Substitutions in a nanobody modelled against a Chloroflexota ester cyclase

The starting design was a 113-residue nanobody (VHH) that the model could not seat with any confidence on its target, an ester cyclase from a Chloroflexota bacterium. All structures and effects here were computed, by comparing predicted interfaces, and none was measured.

Target sequence: MKKPIEDNLHLNVNVLDAYLYYALHSYPMASHEGDQHMRESTWETNKVLLLQLFEQAIHRGNLAIVDEIFSNDFLDHSTPGQPAGPQGVKDYFISIRTGFPDMRVAIDDIIAEGDRVVVRTTWHGTHQGTYEGVPPTGRQAARTLIQIFRIRDGRIVEEWNEGGGLLDSVQKDSR

Starting nanobody: DVQLQASGGGSVQAGGSLRLSCVASQNIFSSVLVGWYRQVPGSQRERVALIFFDKPGYAGSVEGRFTISRDNAKNSIYLQMNNLKPEDSAVYYCRAVFRRAYWGQGTQVTVSS

In silico complex, binder last:
Amino acid sequence: MKKPIEDNLHLNVNVLDAYLYYALHSYPMASHEGDQHMRESTWETNKVLLLQLFEQAIHRGNLAIVDEIFSNDFLDHSTPGQPAGPQGVKDYFISIRTGFPDMRVAIDDIIAEGDRVVVRTTWHGTHQGTYEGVPPTGRQAARTLIQIFRIRDGRIVEEWNEGGGLLDSVQKDSR
Amino acid sequence: DVQLQASGGGSVQAGGSLRLSCVASQNIFSSVLVGWYRQVPGSQRERVALIFFDKPGYAGSVEGRFTISRDNAKNSIYLQMNNLKPEDSAVYYCRAVFRRAYWGQGTQVTVSS
Repeated sequence: MKKPIEDNLHLNVNVLDAYLYYALHSYPMASHEGDQHMRESTWETNKVLLLQLFEQAIHRGNLAIVDEIFSNDFLDHSTPGQPAGPQGVKDYFISIRTGFPDMRVAIDDIIAEGDRVVVRTTWHGTHQGTYEGVPPTGRQAARTLIQIFRIRDGRIVEEWNEGGGLLDSVQKDSR
Repeated sequence: DVQLQASGGGSVQAGGSLRLSCVASQNIFSSVLVGWYRQVPGSQRERVALIFFDKPGYAGSVEGRFTISRDNAKNSIYLQMNNLKPEDSAVYYCRAVFRRAYWGQGTQVTVSS
């Protein structure tokens, strides 16, 4: 498998299988960055950080990971009013898992450059609990999301995101 | 700080087996990306076998011959290398990734034809 322009493989499988395939079929690790003992792993480490987030917090419900990988100063620029730090992130993942206990995240693209990671994802779940005040409908929900994360010292410090709402697909008339 | 120590390298004839071990000073292998990498002089370091959470994966050149495993009680990962070939000769490194990467010191594997 070739790596250069095709690092953005479209991945429709679970996070673990996608990462293993990508990592094991990529070019050998290069040391072309200015600081050899740390630079060669920066983009991989940043990608792994985000893959761990989705697997632990969404797929496995392990919200303790959020305290480990988000800065106390974390800010989501696309969610005005969310308190700084990891608690807002945990509250968001709790709300997702409450509304959609079977939620799965597919990684469609993951791109790392410098201190940033861009992730394009597709979220799939069944509306089985109250979410944003809407009682369960039993319908399938899906959305796509693009998130940009900035990472400092192995912790996520800020995020921007764009995408559709999960309720967009479940608020259609089921009667 | 986490420290990793790799061992178990040595010399063996083609077709032989070796088992590499990597011990961590802290319980880092239970929850992160861990694995084995190898490098020959003058070449870039390449991935050999990885465990991401509980899923192992292998480079095509070693699949079916090498087996990675983890023992969380001993803070260790292992690489069982069977049917070794001269092209498997390299310095082997263990690695763990959580928030940053940690590398073990290398252990030399030499396979003679």

Numbering runs sequentially along each chain rather than following an antibody scheme. Each mutant was made from the parent, meaning the best design up to that point, and compared with it. All substitutions were in the nanobody.

Phe53Tyr, in CDR2, was predicted to weaken binding. It added a hydroxyl to the aromatic ring, but neither parent nor mutant had a reliable pose, so no contact could explain the result.

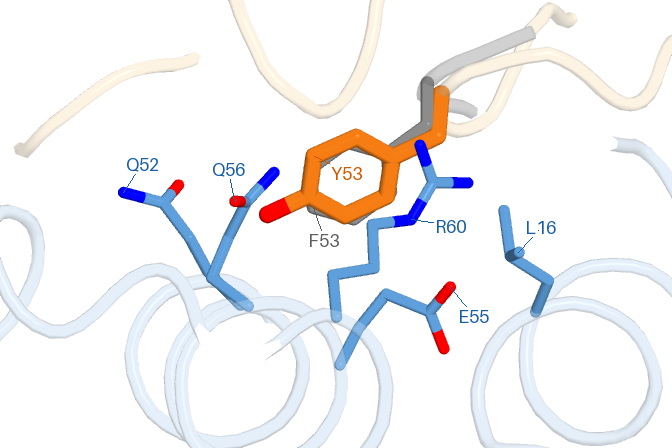
Phe53Tyr with target Leu16, Gln52, Glu55, Gln56 and Arg60, showing the old side chain in gray, the new in orange and target residues in blue. The close-ups each come from a single predicted structure, whose polar contacts are dashed; only those that persist from model to model count as bonds in the text.

Leu50Arg + Val97Thr had lower predicted affinity. It replaced hydrophobic side chains with a charge in CDR2 and a polar group in CDR3. The placement remained uncertain, and their effects could not be separated.

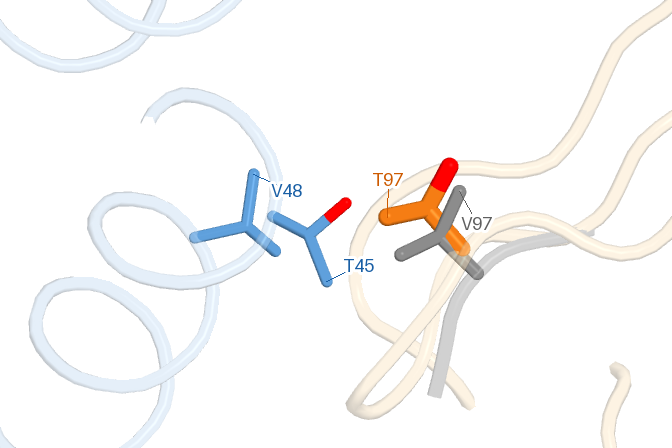
Val97Thr with target Thr45 and Val48.

With Phe52Val, the nanobody was less likely to bind, by the model. Trading this CDR2 ring for a short, branched side chain produced no dependable interface.

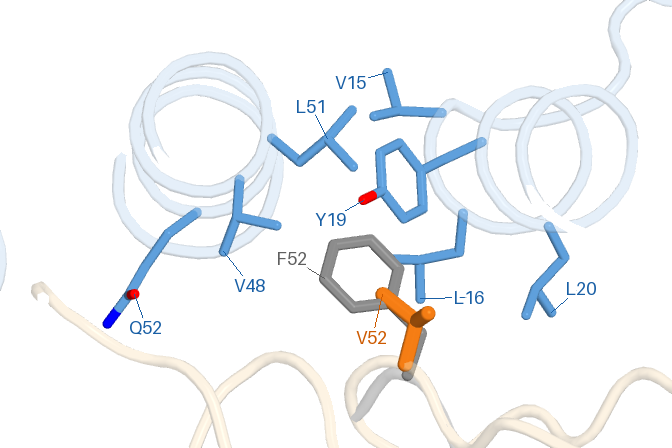
Phe52Val with target Leu16, Tyr19, Leu20 and their neighbors.

Arg99Lys, in CDR3, was predicted to diminish binding. Lysine kept the positive charge with fewer hydrogen-bond donors, though there were no trustworthy contacts to interpret.

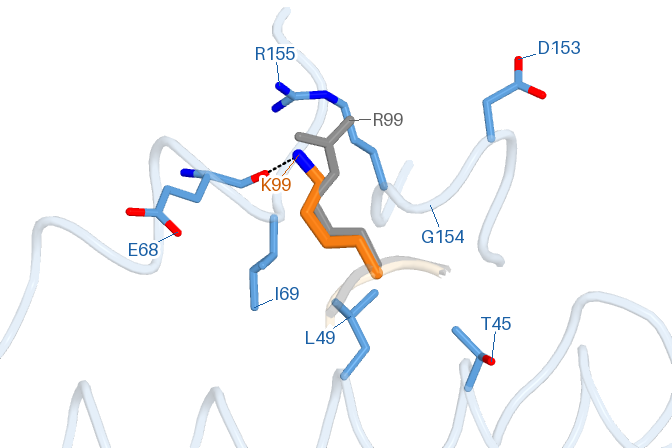
Arg99Lys with target residues including Asp153, Gly154 and Arg155.

For Asp54Ser + Phe98Leu, predicted affinity was lower. CDR2 lost a negative charge and CDR3 an aromatic ring, and the pose stayed unresolved.

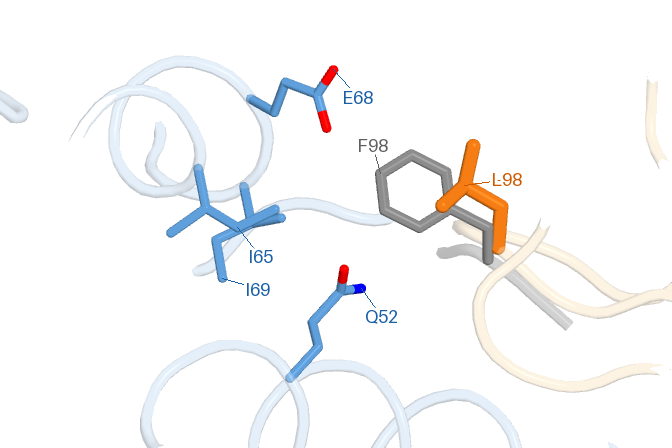
Phe98Leu with target Gln52, Ile65, Glu68 and Ile69.

Val97Ala was predicted to weaken binding. Trimming this CDR3 side chain to a methyl removed hydrophobic surface, but the model offered no firm pose to show whether that was why.

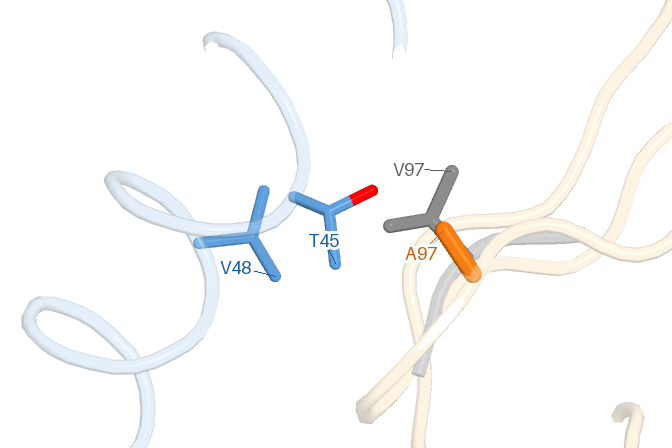
Val97Ala with target Thr45 and Val48.

Asp54Leu + Phe98Glu made binding less likely, by the model. In effect, it moved a negative charge from CDR2 to CDR3 and a hydrophobic side chain the other way, without settling the placement.

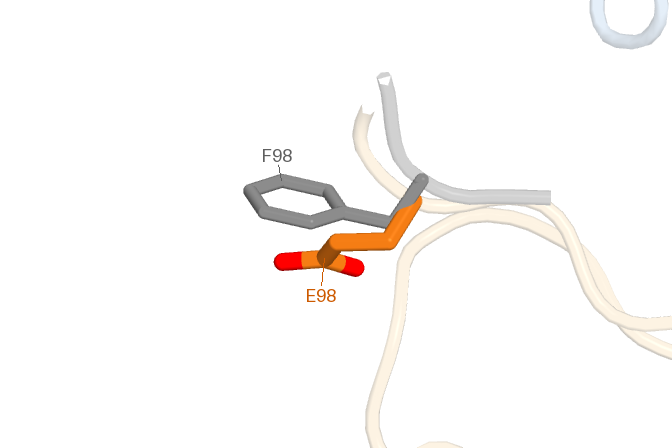
Phe98Glu, with the old binder overlaid on the new pose and no target residue near enough to draw.

Phe98Val lowered predicted affinity. The position stayed hydrophobic but became much smaller, and the docking was too uncertain to supply a reason.

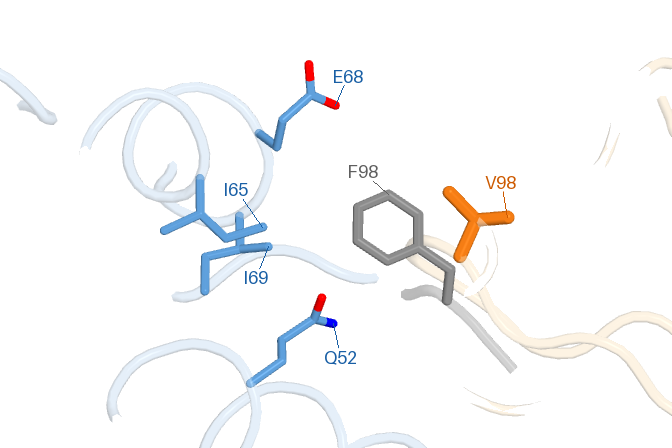
Phe98Val with target Gln52, Ile65, Glu68 and Ile69.

Leu33Ile + Phe52Asn + Ala101Phe was predicted to diminish binding. It added a beta branch in CDR1, a polar amide in CDR2 and a ring in CDR3. No reliable pose emerged, and no single substitution could be blamed.

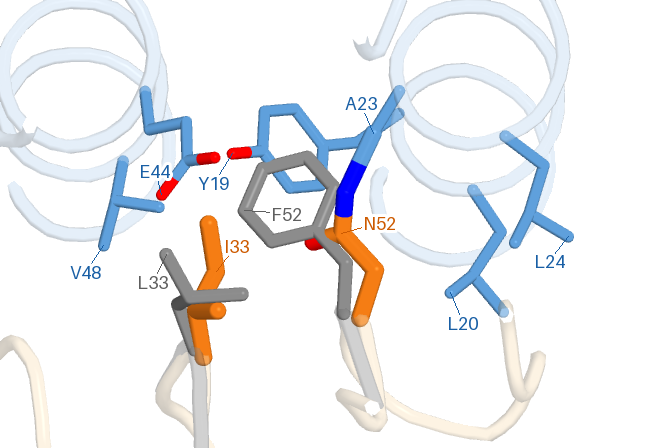
Phe52Asn and Leu33Ile with target Tyr19, Leu20, Glu44, Val48 and their neighbors, the old binder overlaid on the new pose.

Predicted affinity was lower with Phe98Tyr. Even keeping the ring and adding only a hydroxyl did not help, and the uncertain pose left the cause open. The starting design remained the parent.

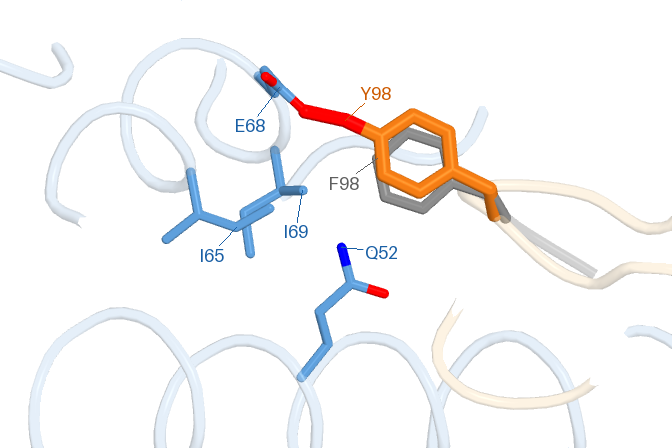
Phe98Tyr with target Gln52, Ile65, Glu68 and Ile69.

Phe52Leu was predicted to strengthen binding, and it became the parent. The model now placed the nanobody confidently, with its Leu52 nestled against Leu16, Tyr19 and Leu20 on a target helix. That hydrophobic patch suited a nonpolar partner, but since valine had done worse than phenylalanine, shape probably mattered too. Leucine plausibly reached farther than valine while fitting more easily than a rigid ring.

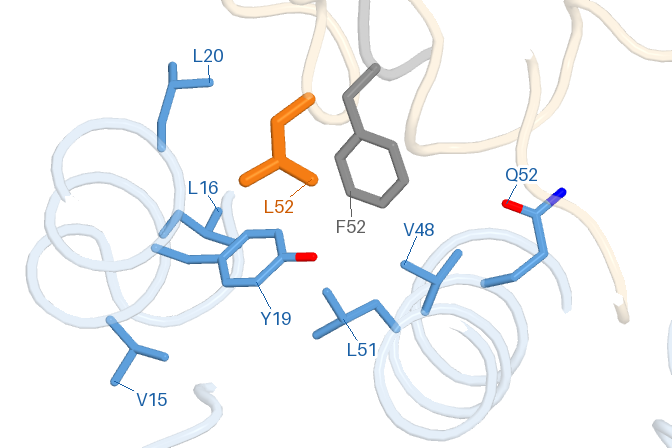
Phe52Leu with target Leu16, Tyr19, Leu20 and their neighbors.

Arg99Lys, this time on the Leu52 parent, lowered predicted affinity. The nanobody's Arg99 had hydrogen-bonded to the backbone of target Gly154 and lain against target Arg155, despite their like charges. With lysine, the pose became unreliable again. Arginine's flat guanidinium can stack on another arginine while donating hydrogen bonds, so its geometry probably mattered more than its charge.

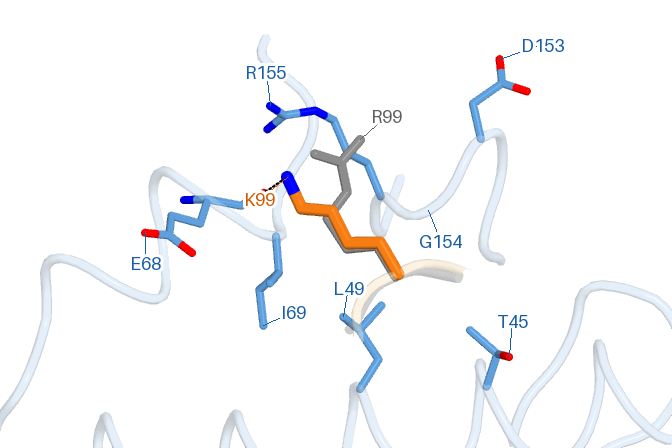
Arg99Lys with target residues including Asp153, Gly154 and Arg155.

Ala101Glu was predicted to boost binding and was carried forward. The CDR3 alanine had only grazed target Ser41 and Thr45, whereas glutamate hydrogen-bonded to target His37 and Ser41. The likely explanation was that a longer side chain with acceptor oxygens could engage polar groups that a methyl could not.

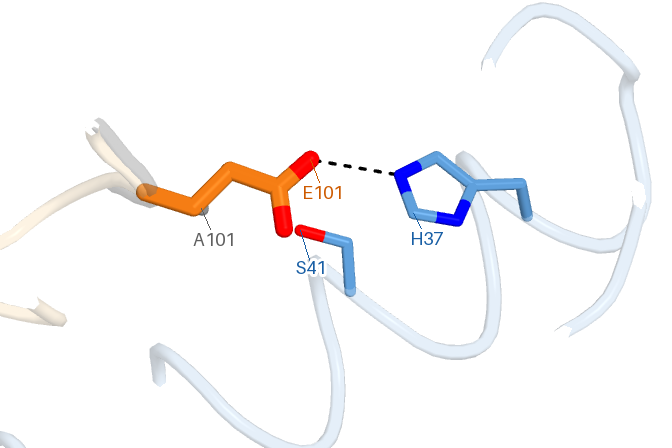
Ala101Glu with target His37 and Ser41.

Ser31Lys, in CDR1, left predicted affinity essentially unchanged. Serine had just brushed target Val48 and Gln52, while lysine formed a salt bridge with target Glu68, and the nanobody's Phe53 gained packing against target Gln52. However, the nanobody lost the backbone hydrogen bond from its Val32 to target Gln52, along with the packing of its Leu33 on target Glu44 and its Lys55 on target Leu20. Gains and losses may have cancelled, and the parent was kept.

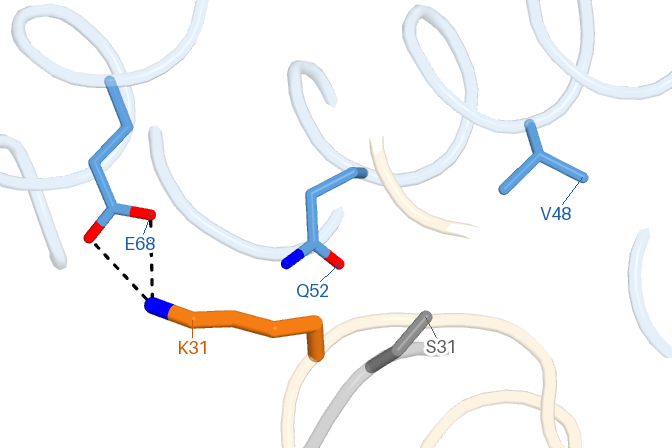
Ser31Lys with target Val48, Gln52 and Glu68.

Val32Ala + Phe53Ile + Lys55Arg had higher predicted affinity and became the parent. In CDR1, Val32 had packed against target Val48 and Gln52, with a backbone hydrogen bond to the latter. Alanine made only slight contact with Gln52, which now bonded to the backbone of the nanobody's Ser31. In CDR2, isoleucine kept phenylalanine's contacts with target Leu16 and Glu55 but exchanged target Leu51 for Gln52. Arginine preserved lysine's salt bridge to target Asp17, while its packing shifted from target Leu20 toward Asn14 and Leu16.

CDR3 gave up some contacts: its Val97 with target Val48, its Phe98 with target Gln52, and its Arg99 hydrogen bond to the backbone of target Asp153. Smaller side chains at 32 and 53 may have let the loops settle better, but the contacts did not clearly explain the gain, and no substitution could be credited alone.

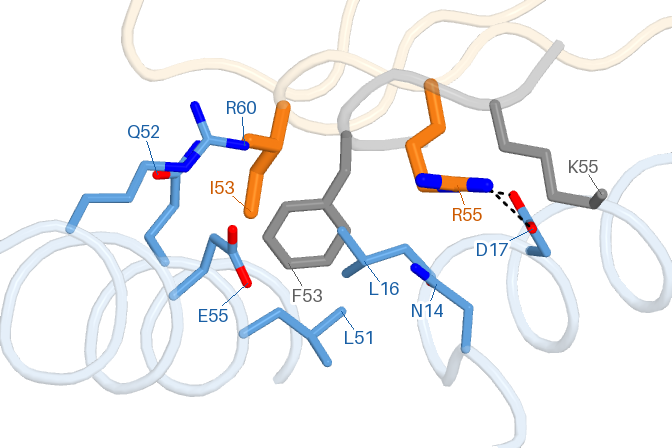
Phe53Ile and Lys55Arg with target Asn14, Leu16, Asp17, Gln52, Glu55 and their neighbors.

Ser30Asp + Ser31Lys made the nanobody more likely to bind, by the model, and both were kept. CDR1 position 30 stayed peripheral, skimming target Gln56 instead of Gln52. Lys31 retained serine's backbone hydrogen bond to target Gln52, lay against target Ile65 and Glu68, and formed a salt bridge with Glu68. The nanobody's Ile53 picked up target Leu51 and its Arg99 regained the Asp153 backbone bond, while its Arg55 lost target Asn14.

Lysine alone had made no clear difference on an earlier parent. Here it may have helped because the salt bridge came without sacrificing the bond to target Gln52, but Asp30 and the changed background could not be separated from it.

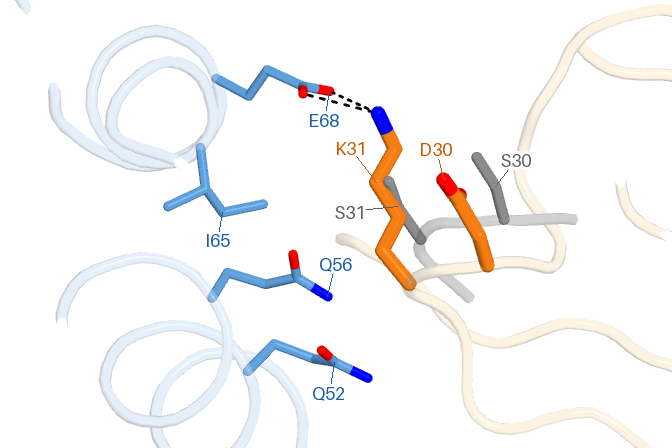
Ser31Lys and Ser30Asp with target Gln52, Gln56, Ile65 and Glu68.

With Pro56Thr, in CDR2, predicted affinity stayed about the same. Proline and threonine both sat at the fringe of target Leu20, which probably left little to gain. The salt bridge from the nanobody's Asp54 to target Arg60 disappeared without an evident net cost, and proline was retained.

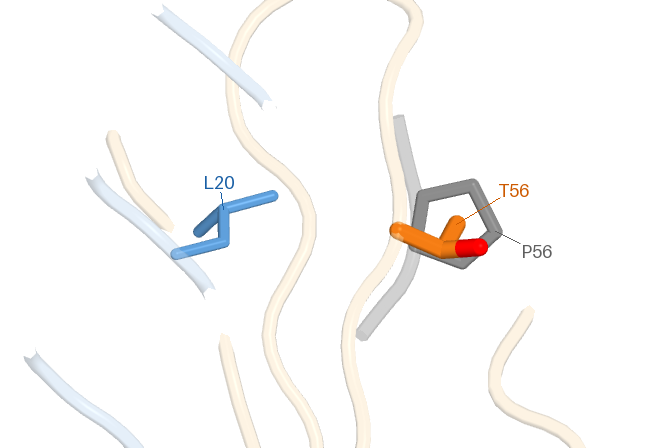
Pro56Thr with target Leu20.

The best design overall was Ser30Asp + Ser31Lys + Val32Ala + Phe52Leu + Phe53Ile + Lys55Arg + Ala101Glu. It had a confidently modelled interface and far higher predicted affinity than the start.

Final nanobody: DVQLQASGGGSVQAGGSLRLSCVASQNIFDKALVGWYRQVPGSQRERVALILIDRPGYAGSVEGRFTISRDNAKNSIYLQMNNLKPEDSAVYYCRAVFRREYWGQGTQVTVSS

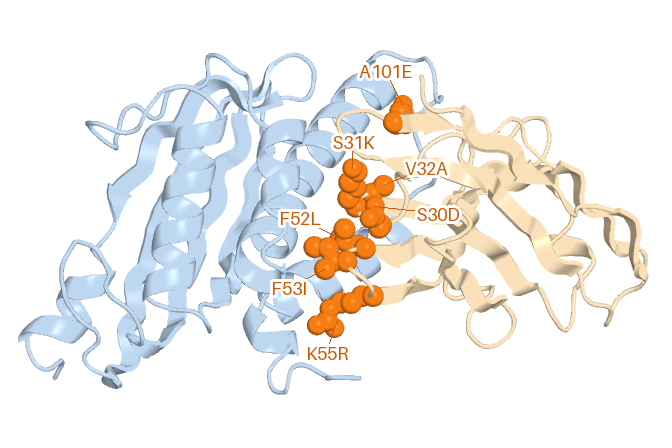
The final complex, with the target pale blue, the nanobody pale orange and side chains differing from the start as orange spheres.

The predictions favored aliphatic side chains against the target's helical surface around Leu16, Tyr19, Leu20 and Leu24. Nanobody Leu52 had the clearest support, with Leu33, Leu50 and Ile53 packing nearby. In CDR3, Val97 rested on target Thr45 and Phe98 covered target Ile65 and Ile69. The framework also took part, though it was never varied: nanobody Tyr37, Arg47 and Trp103 surrounded target Met29, while Gln44 and Arg45 hydrogen-bonded to its backbone.

Among polar contacts, the model favored glutamate at nanobody position 101 for target His37 and Ser41, and arginine at 99 for the backbone of target Asp153 and Gly154. Less well isolated were the salt bridges from nanobody Lys31, Arg55, Arg95 and Asp54 to target Glu68, Asp17, Glu44 and Arg60, respectively, and the last appeared dispensable.

The predictions argued against phenylalanine or valine at nanobody position 52, against lysine at 99, and against counting on a new salt bridge that displaced other contacts. They also disfavored tyrosine at 53 and every mutant that replaced Val97 or Phe98, although that evidence came from designs without a reliable pose, some carrying a second substitution.